# A nanobody against a DUF2949 protein, substitution by substitution

The surface this nanobody covered was mostly helical and largely hydrophobic: a patch of methionine, tryptophan, leucine, phenylalanine and proline, accompanied by polar and acidic side chains. It belonged to a DUF2949 domain-containing protein from Okeania. All structures and binding effects here were predicted by computation, and none was measured.

Target sequence: MEGDRKTTLFLNFLQEELAISAAAISVARKHSEASCGPLPMILWKFGMISLQQLQQIFDWHESYDSNTLCYDRPI

Starting nanobody (VHH): DVQLVESGGGLVQPGGSLRLSCAASGRTSSLYSMGWFRQAPGKEREFIGAIFLLFNYPYYALSEKGRFTISRDNSKNTLYLQMNSLRPEDTAVYYCAASSHVSLEANEFDYWGQGTLVTVSS

Predicted structure:
């Protein structure tokens, strides 16, 4: 529930705010599902996002956690 | 308002191993990155590697050849540097550093420990 909602909001943030293509997200998610690491780290490792965009992802997670009362899980 | 304290330095023979620890205290919940640097006499401070704390994801300088491993305990307040196959050129003061943003370079780290000396000598 909360994890599924956070994941949906996060994917929307990646596409809408960071303008990361659906294709890049799809590739990174496949690698993440294969236990190659968290989605943001795969995006960064494969050169799909800049360090500045990685910073924005960290800021998003901190902002999300500050605005919720529930546990959070790594994406 | 983060304090970092390194420990575990000392004298070790070439080919030996050493594990450094960095205890973090204070407002550690604001940290995004923690990492290791070293500085040999007369040289500039050199990045070894760091960890993105949110994802427990280590990353290393391009020059790193896999002899060093960065890890973190379950409490998330202690950073480790495992150093294997040590050589005399690894002799340096090793520093723990931390940042409230993602960082790859020394000038991007906000907090620094006092350093721990590692001497590799026969």
């Amino acid at each position: 529930m909360e994890g599924d909602r956070k994941t949906t909001l996060f994917l929307n943030f990646l596409q809408e705010e960071l303008a990361i293509s659906a294709a890049a997200i799809s590739v990174a998610r496949k690698h993440s599902e294969a236990s190659c690491g968290p989605l943001p780290m795969i995006l960064w490792k494969f050169g799909m996002i800049s360090l500045q965009q990685l910073q924005q992802i960290f800021d998003w997670h901190e902002s999300y956690d500050s605005n919720t009362l529930c546990y959070d899980r790594p994406i | 308002d983060v304090q970092l304290v390194e420990s575990g330095g000392g004298l070790v023979q070439p080919g030996g191993s050493l594990r450094l620890s960095c205890a973090a205290s204070g407002r550690t919940s604001s940290l995004y990155s923690m990492g290791w640097f070293r500085q040999a006499p007369g040289k500039e401070r050199e990045f070894i590697g760091a960890i993105f704390l949110l994802f427990n994801y280590p990353y290393y300088a391009l020059s790193e050849k896999g002899r060093f491993t960065i890890s973190r305990d379950n409490s998330k307040n202690t950073l480790y540097l495992q150093m294997n196959s040590l050589r005399p050129e690894d002799t340096a003061v090793y520093y723990c550093a931390a940042s409230s943003h993602v960082s790859l370079e020394a000038n991007e780290f906000d907090y620094w420990g006092q350093g721990t000396l590692v001497t590799v000598s026969s």

Residues are numbered sequentially along each chain, without an antibody numbering scheme. At the start, the binder's Y32 in CDR1 lay against target Q55 and F58 and hydrogen-bonded to D59 and E62. In CDR2, binder F52, L54, F55 and Y57 covered the area around target M41 and F58. In CDR3, binder V102 and L104 met the target around L51.

Each variant was compared with the parent, meaning the best design up to that point.

## Y57V + Y59W

Replacing two CDR2 tyrosines through Y57V + Y59W lowered computed binding, and the parent was kept. Binder Y57 had rested on target M41, while binder Y59 had no consistent partner. The variant could not be placed reliably on the target, so its contacts were unknown, and this pairing alone could not show which substitution was responsible.

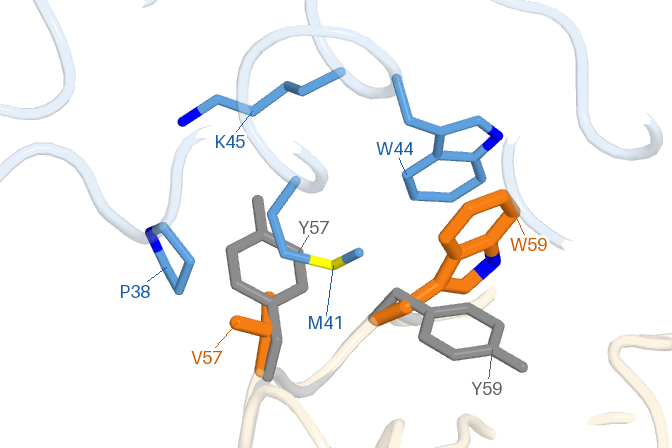
Y57V + Y59W laid onto the parent's pose, with old side chains in gray, new ones in orange and target P38, M41, W44 and K45 in blue. These views use one predicted model apiece and draw its polar contacts as dashes; the text counts only contacts that most of the models share.

## F55Y

The CDR2 variant F55Y was predicted to bind more tightly and became the parent. Both rings lay against target P38, P40, M41 and F58, so the contacts did not explain the gain. Tyrosine keeps the flat aromatic face that suits proline and methionine, and its added hydroxyl may have offered a polar interaction without sacrificing that fit.

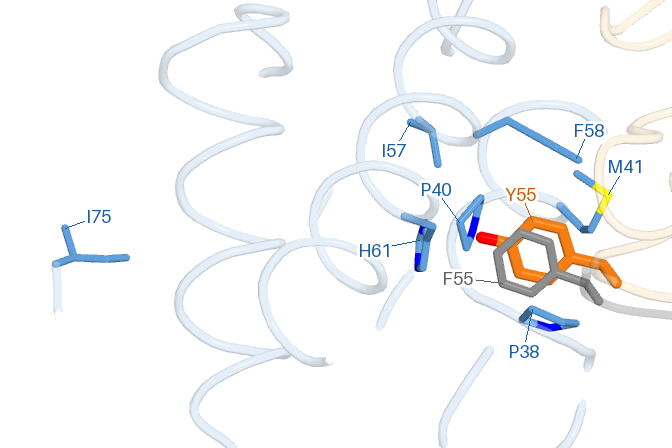
F55Y among target P38, P40, M41, I57, F58, H61 and I75.

## A106V

With A106V in CDR3, computed binding stayed about the same. Neither alanine nor valine made lasting contact with the target, so the extra hydrophobic bulk probably had nothing to cover. Alanine was retained.

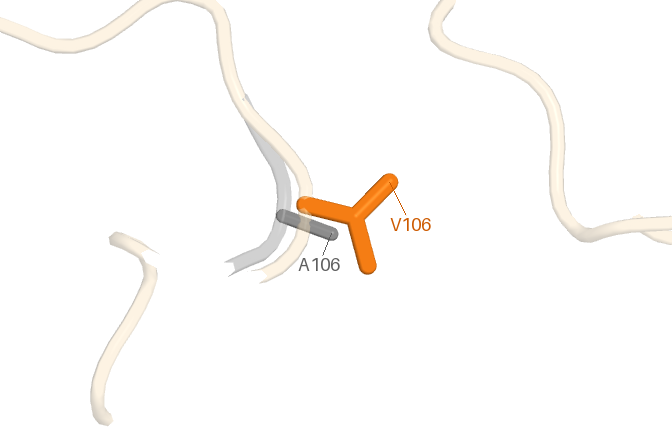
A106V, with no target residue near enough to be drawn.

## Y32T

Computed binding went down with Y32T in CDR1, and the substitution was dropped. In the parent, the tyrosine lay against target Q55 and F58 and hydrogen-bonded to D59. Threonine kept only the contact with target F58. It also carries a hydroxyl, but on a much shorter side chain, which apparently could not reach the acidic partner.

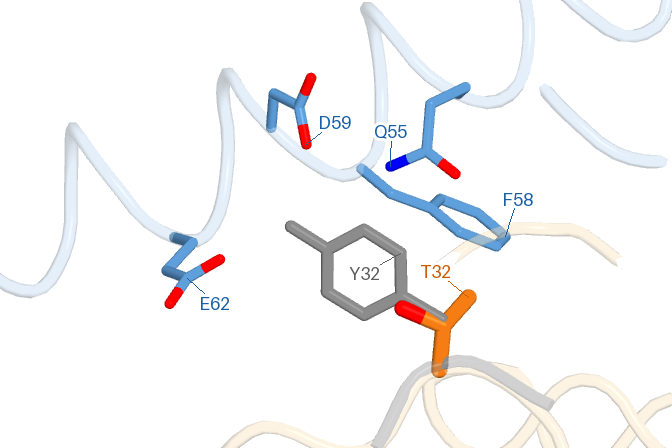
Y32T beside target Q55, F58, D59 and E62.

## F52V

F52V, in CDR2, was predicted to bind far more weakly and was set aside. The phenylalanine had sat among target M41, W44, L54 and F58, in the middle of the hydrophobic patch. With valine, no dependable binding arrangement emerged. Valine is also nonpolar, which suggested that this site needed the size or shape of the ring as well.

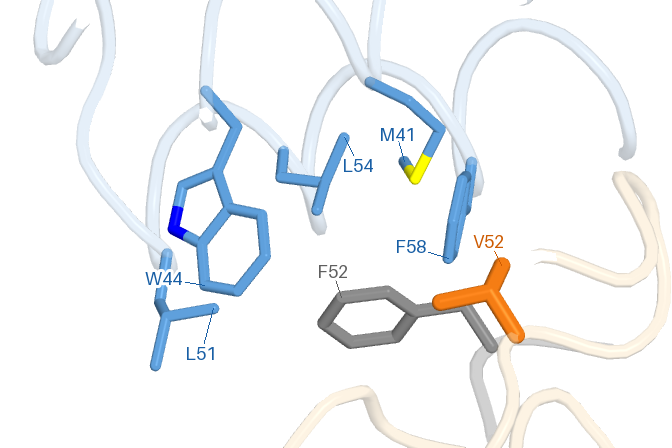
F52V with target M41, W44, L51, L54 and F58.

## Y57R

Introducing arginine into CDR2 with Y57R sent computed binding sharply down, so tyrosine stayed. Its ring had leaned on target M41, whereas the variant's position on the target was uncertain. A flexible, positively charged side chain was plausibly a poor replacement for an aromatic face next to methionine.

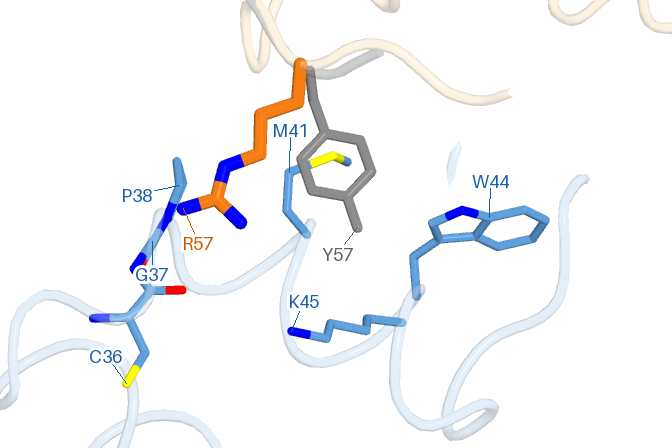
Y57R overlaid on the parent's pose, near target C36, G37, P38, M41, W44 and K45.

## S100R + H101T

The neighboring CDR3 substitutions S100R + H101T raised computed binding, and both were carried forward. Each position only grazed target Q55, before and after the change. Elsewhere, binder L104 lost its contact with target L51.

These contacts offered no clear reason for the improvement. A change in the loop's preferred shape was one possibility, and neither substitution was tested alone to earn the credit.

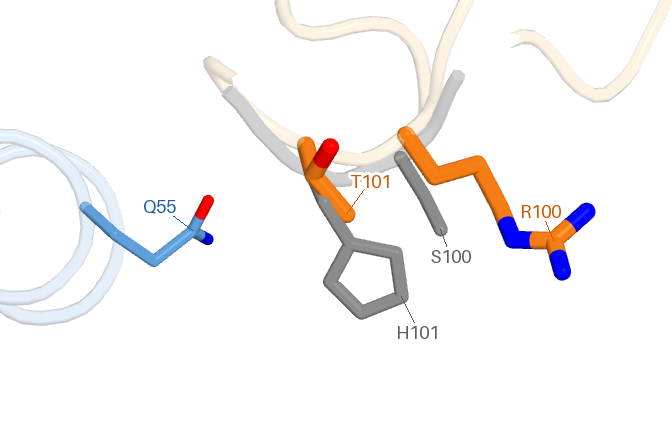
S100R + H101T next to target Q55.

## Y59R

The CDR2 variant Y59R was predicted to bind more weakly and was not kept. Although binder Y59 had lacked a steady partner at the start, it lay against target W44 in the current parent. Arginine reached the same tryptophan, so the loss was not a matter of a missing contact. An aromatic ring may simply have matched that surface better.

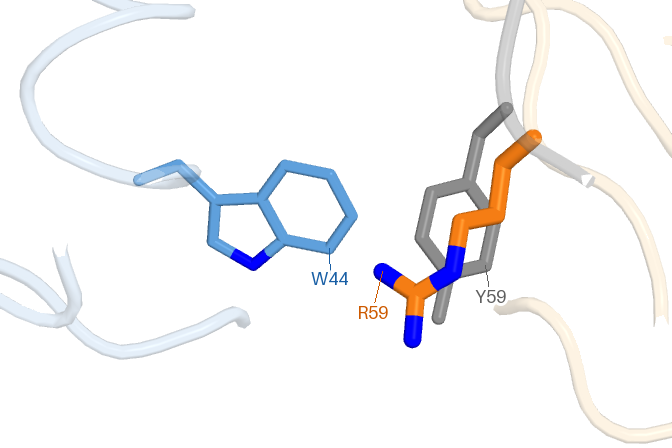
Y59R alongside target W44.

## Y57V

On its own, Y57V in CDR2 reduced computed binding, leaving the parent unchanged. Valine preserved the tyrosine's contact with target M41 and added one with target P38. Touching more residues did not help, perhaps because a small branched side chain could not reproduce the broad contact between a ring and methionine.

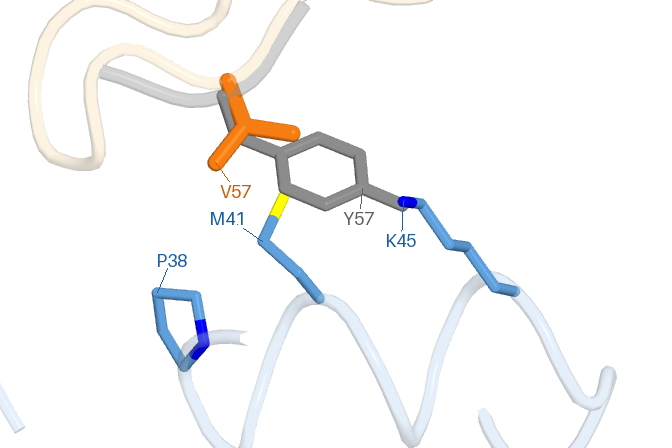
Y57V near target P38, M41 and K45.

## L54V + V102W

Combining L54V + V102W, in the binder's CDR2 and CDR3, caused a large fall in computed binding, and neither was retained. Binder L54 had touched target F58, H61 and P74. Binder V102 had nestled against target L51, L54, Q55 and F58, with its backbone hydrogen-bonded to Q55.

The variant had no trustworthy placement. Shortening one side chain could have left a gap, and enlarging the other could have caused crowding, but this pair did not separate the two effects.

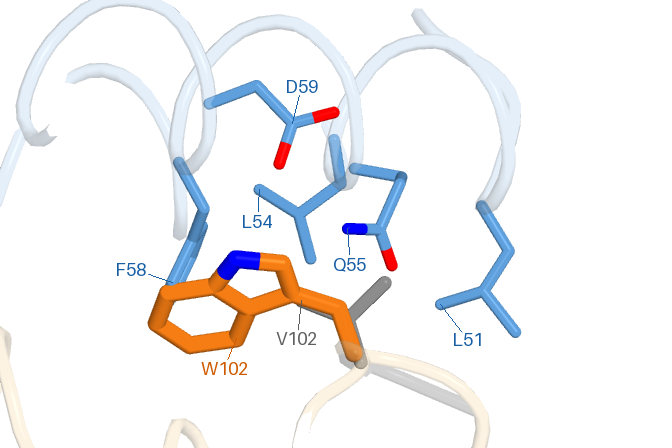
V102W from the paired variant, laid onto the parent's pose beside target L51, L54, Q55, F58 and D59.

## Y59P

Y59P in CDR2 was predicted to bind much more weakly and was discarded. The tyrosine had contacted target W44, and the proline variant gave no convincing complex. Besides removing the aromatic ring, proline restricts the backbone and lacks an amide hydrogen, so it may also have disturbed the structure supporting CDR2.

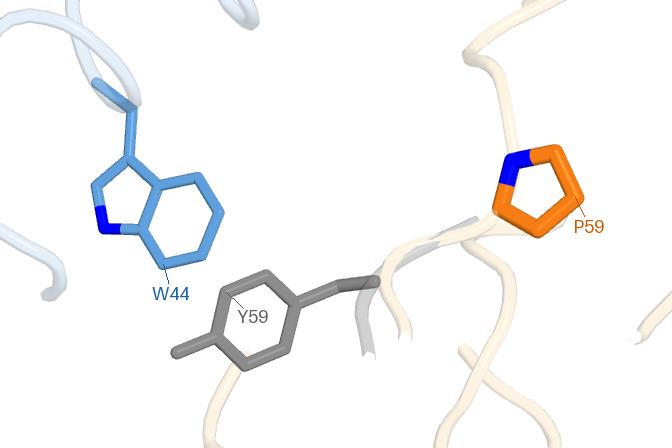
Y59P superimposed on the parent's pose, with target W44.

## Y32E + Y57F

Computed binding dropped steeply with Y32E + Y57F, spanning CDR1 and CDR2, and the parent stood. Binder Y32 had lain against target Q55 and F58 while hydrogen-bonding to D59 and E62, and binder Y57 had covered target M41. The new contacts could not be assigned reliably.

Glutamate would have brought a negative charge toward acidic target residues, making repulsion a reasonable suspect. Y57F removed only a hydroxyl, but its share of the loss remained unknown because it was never tried alone.

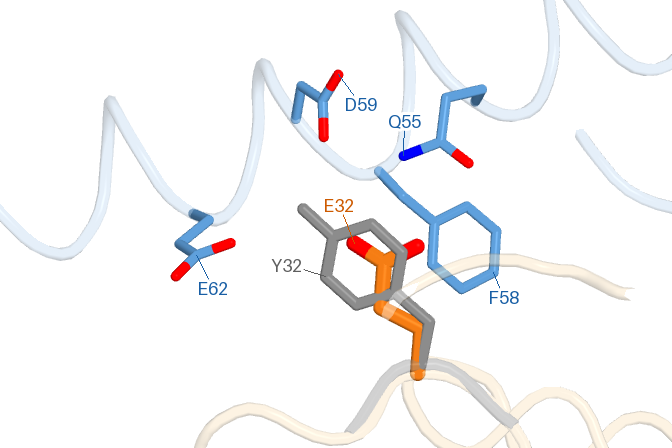
Y32E from the paired variant, placed on the parent's pose near target Q55, F58, D59 and E62.

## Y55A

Trimming a CDR2 side chain with Y55A greatly weakened predicted binding, so tyrosine was kept. In this parent, binder Y55 touched target P38, P40, M41 and F58, reached P74 and I75 at the target's C-terminus, and hydrogen-bonded to the I75 backbone.

The alanine variant found no well-defined position on the target. A methyl group presumably could not span those surfaces, and it has no hydroxyl to offer. The parent's hydrogen bond also suggested a benefit of the earlier F55Y, although it had not appeared when that substitution was first made.

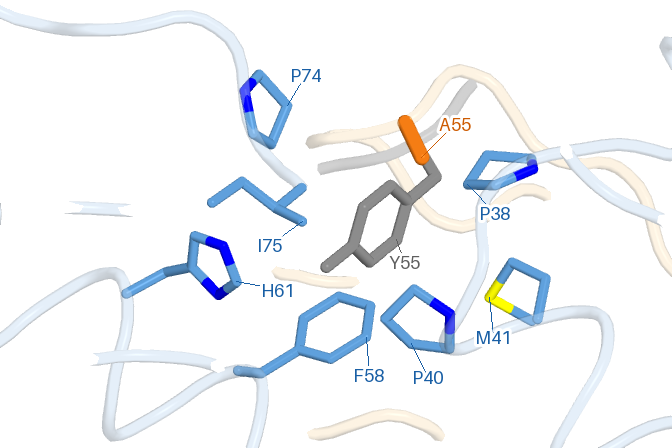
Y55A laid onto the parent's pose among target P38, P40, M41, F58, H61, P74 and I75.

## V102W

The single CDR3 substitution V102W was predicted to bind far more weakly and was not adopted. Valine had fitted against target L51, L54, Q55 and F58, close enough for a backbone hydrogen bond to Q55. With tryptophan, the bound arrangement was uncertain, probably because the large ring did not fit. This substitution was thus enough to cause a large loss without the binder's L54V, whose own effect remained unknown.

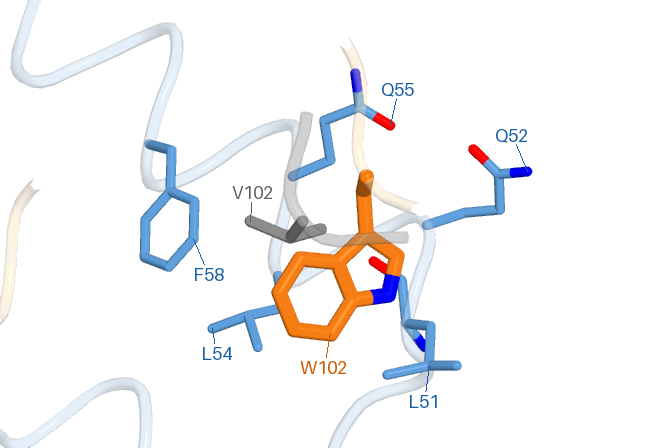
V102W with target L51, Q52, L54, Q55 and F58.

## V102K

V102K, at the same CDR3 position, also drove computed binding far down, and valine stayed. No reliable complex emerged to show what became of the contacts around target L54, Q55 and F58. Lysine is long and charged, and burying it there would likely have been costly. Together with the tryptophan result, this pointed to a site suited to a compact, nonpolar side chain.

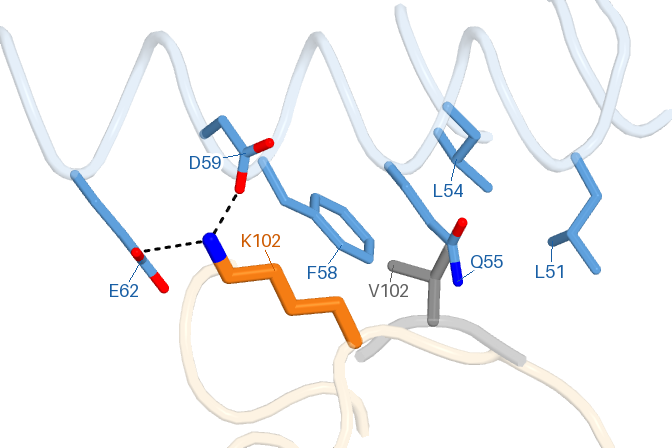
V102K near target L51, L54, Q55, F58, D59 and E62.

## S33V

Computed binding went up with S33V in CDR1, and this variant became the parent. Neither serine nor valine consistently touched the target, but the contacts around target L51 shifted: binder F52 and L104 gained it as a partner, while binder V102 lost it. The benefit was therefore probably indirect, perhaps arising from packing within the nanobody that adjusted how its loops met the target.

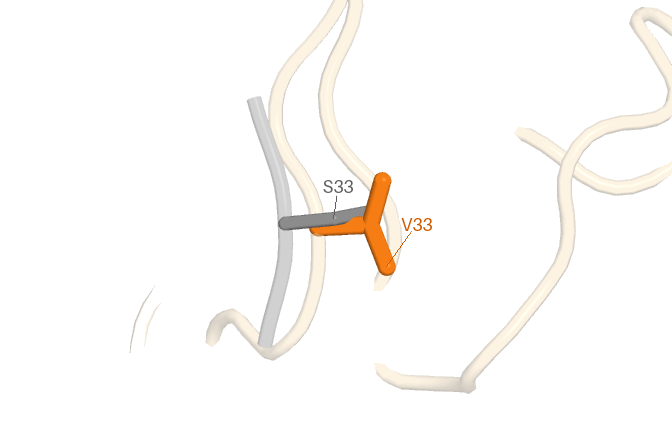
S33V, with no target residue within drawing distance.

## F52S

The CDR2 variant F52S was predicted to bind much more weakly and went no further. Phenylalanine now contacted target M41, W44, L51, L54 and F58, whereas the serine variant could not be positioned with any certainty. A small polar side chain would have left this hydrophobic surface poorly covered, consistent with the need for bulk suggested by F52V.

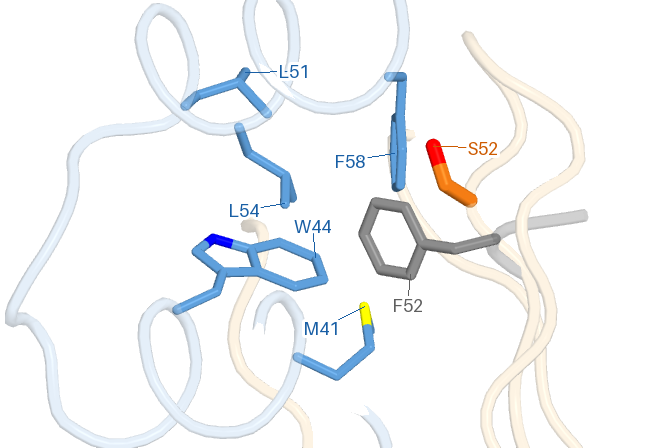
F52S among target M41, W44, L51, L54 and F58.

## F52M + L104V

With F52M + L104V, in CDR2 and CDR3, computed binding fell a long way, and the parent was retained. Methionine kept the phenylalanine's contacts with target M41, W44, L54 and F58 but lost L51. Binder L104 had rested on target W44 and L51, while the shorter valine only brushed L51.

Elsewhere, binder V102 lost its packing against target L54 and Q55, and binder Y55 gained a hydrogen bond to target H61. Looser hydrophobic packing seemed to outweigh that new bond, although the loss could not be assigned to either substitution alone.

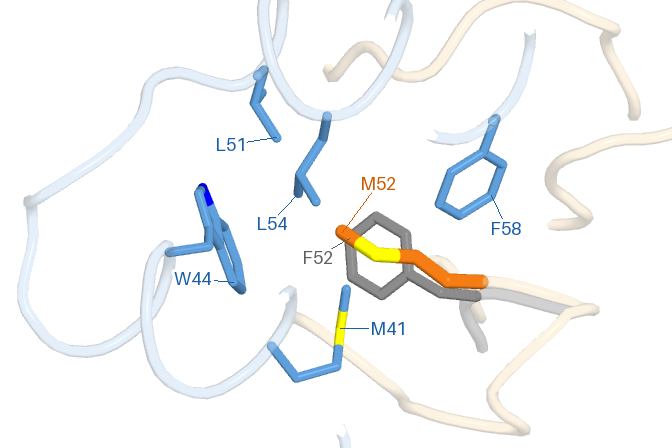
F52M from the paired variant, beside target M41, W44, L51, L54 and F58.

## The final design and what the target favored

The best design overall carried S33V + F55Y + S100R + H101T. It was predicted to bind far more tightly than the starting nanobody, with moderate confidence in the modelled interface.

Final sequence: DVQLVESGGGLVQPGGSLRLSCAASGRTSSLYVMGWFRQAPGKEREFIGAIFLLYNYPYYALSEKGRFTISRDNSKNTLYLQMNSLRPEDTAVYYCAASRTVSLEANEFDYWGQGTLVTVSS

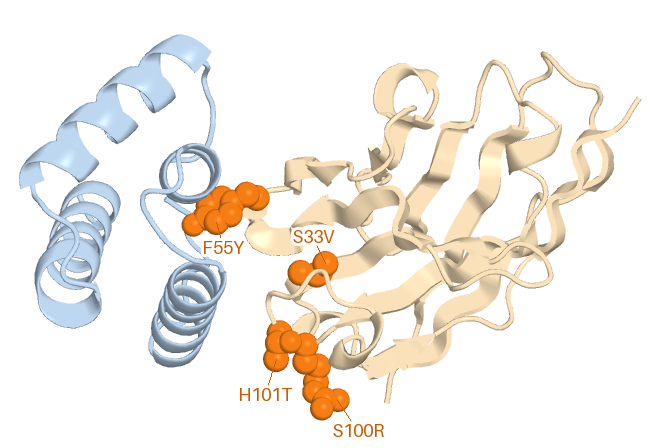
The whole final complex, with the target in pale blue, the binder in pale orange and side chains that differ from the start as orange spheres.

The predictions favored aromatic side chains across the target's hydrophobic patch. Binder position 52 did best with phenylalanine, covering target M41, W44, L51, L54 and F58. Tyrosine suited binder positions 32 and 55, where it combined ring packing with hydrogen bonds, to target D59 and E62 from the former and to the target I75 backbone from the latter. It was also the best residue tried at binder positions 57 and 59, against target M41 and W44 respectively.

In CDR3, the predictions favored a compact valine at binder position 102, close to target L54, Q55 and F58 and with its backbone bonded to Q55. The binder's L54 and L104 added hydrophobic contacts, though neither was varied alone. Binder V33 and the R100 and T101 pair were favored despite making little direct contact.

The changes to avoid, by these predictions, were shrinking the interface rings, exchanging them for charged residues, putting proline at binder position 59, and placing bulk or charge at binder position 102.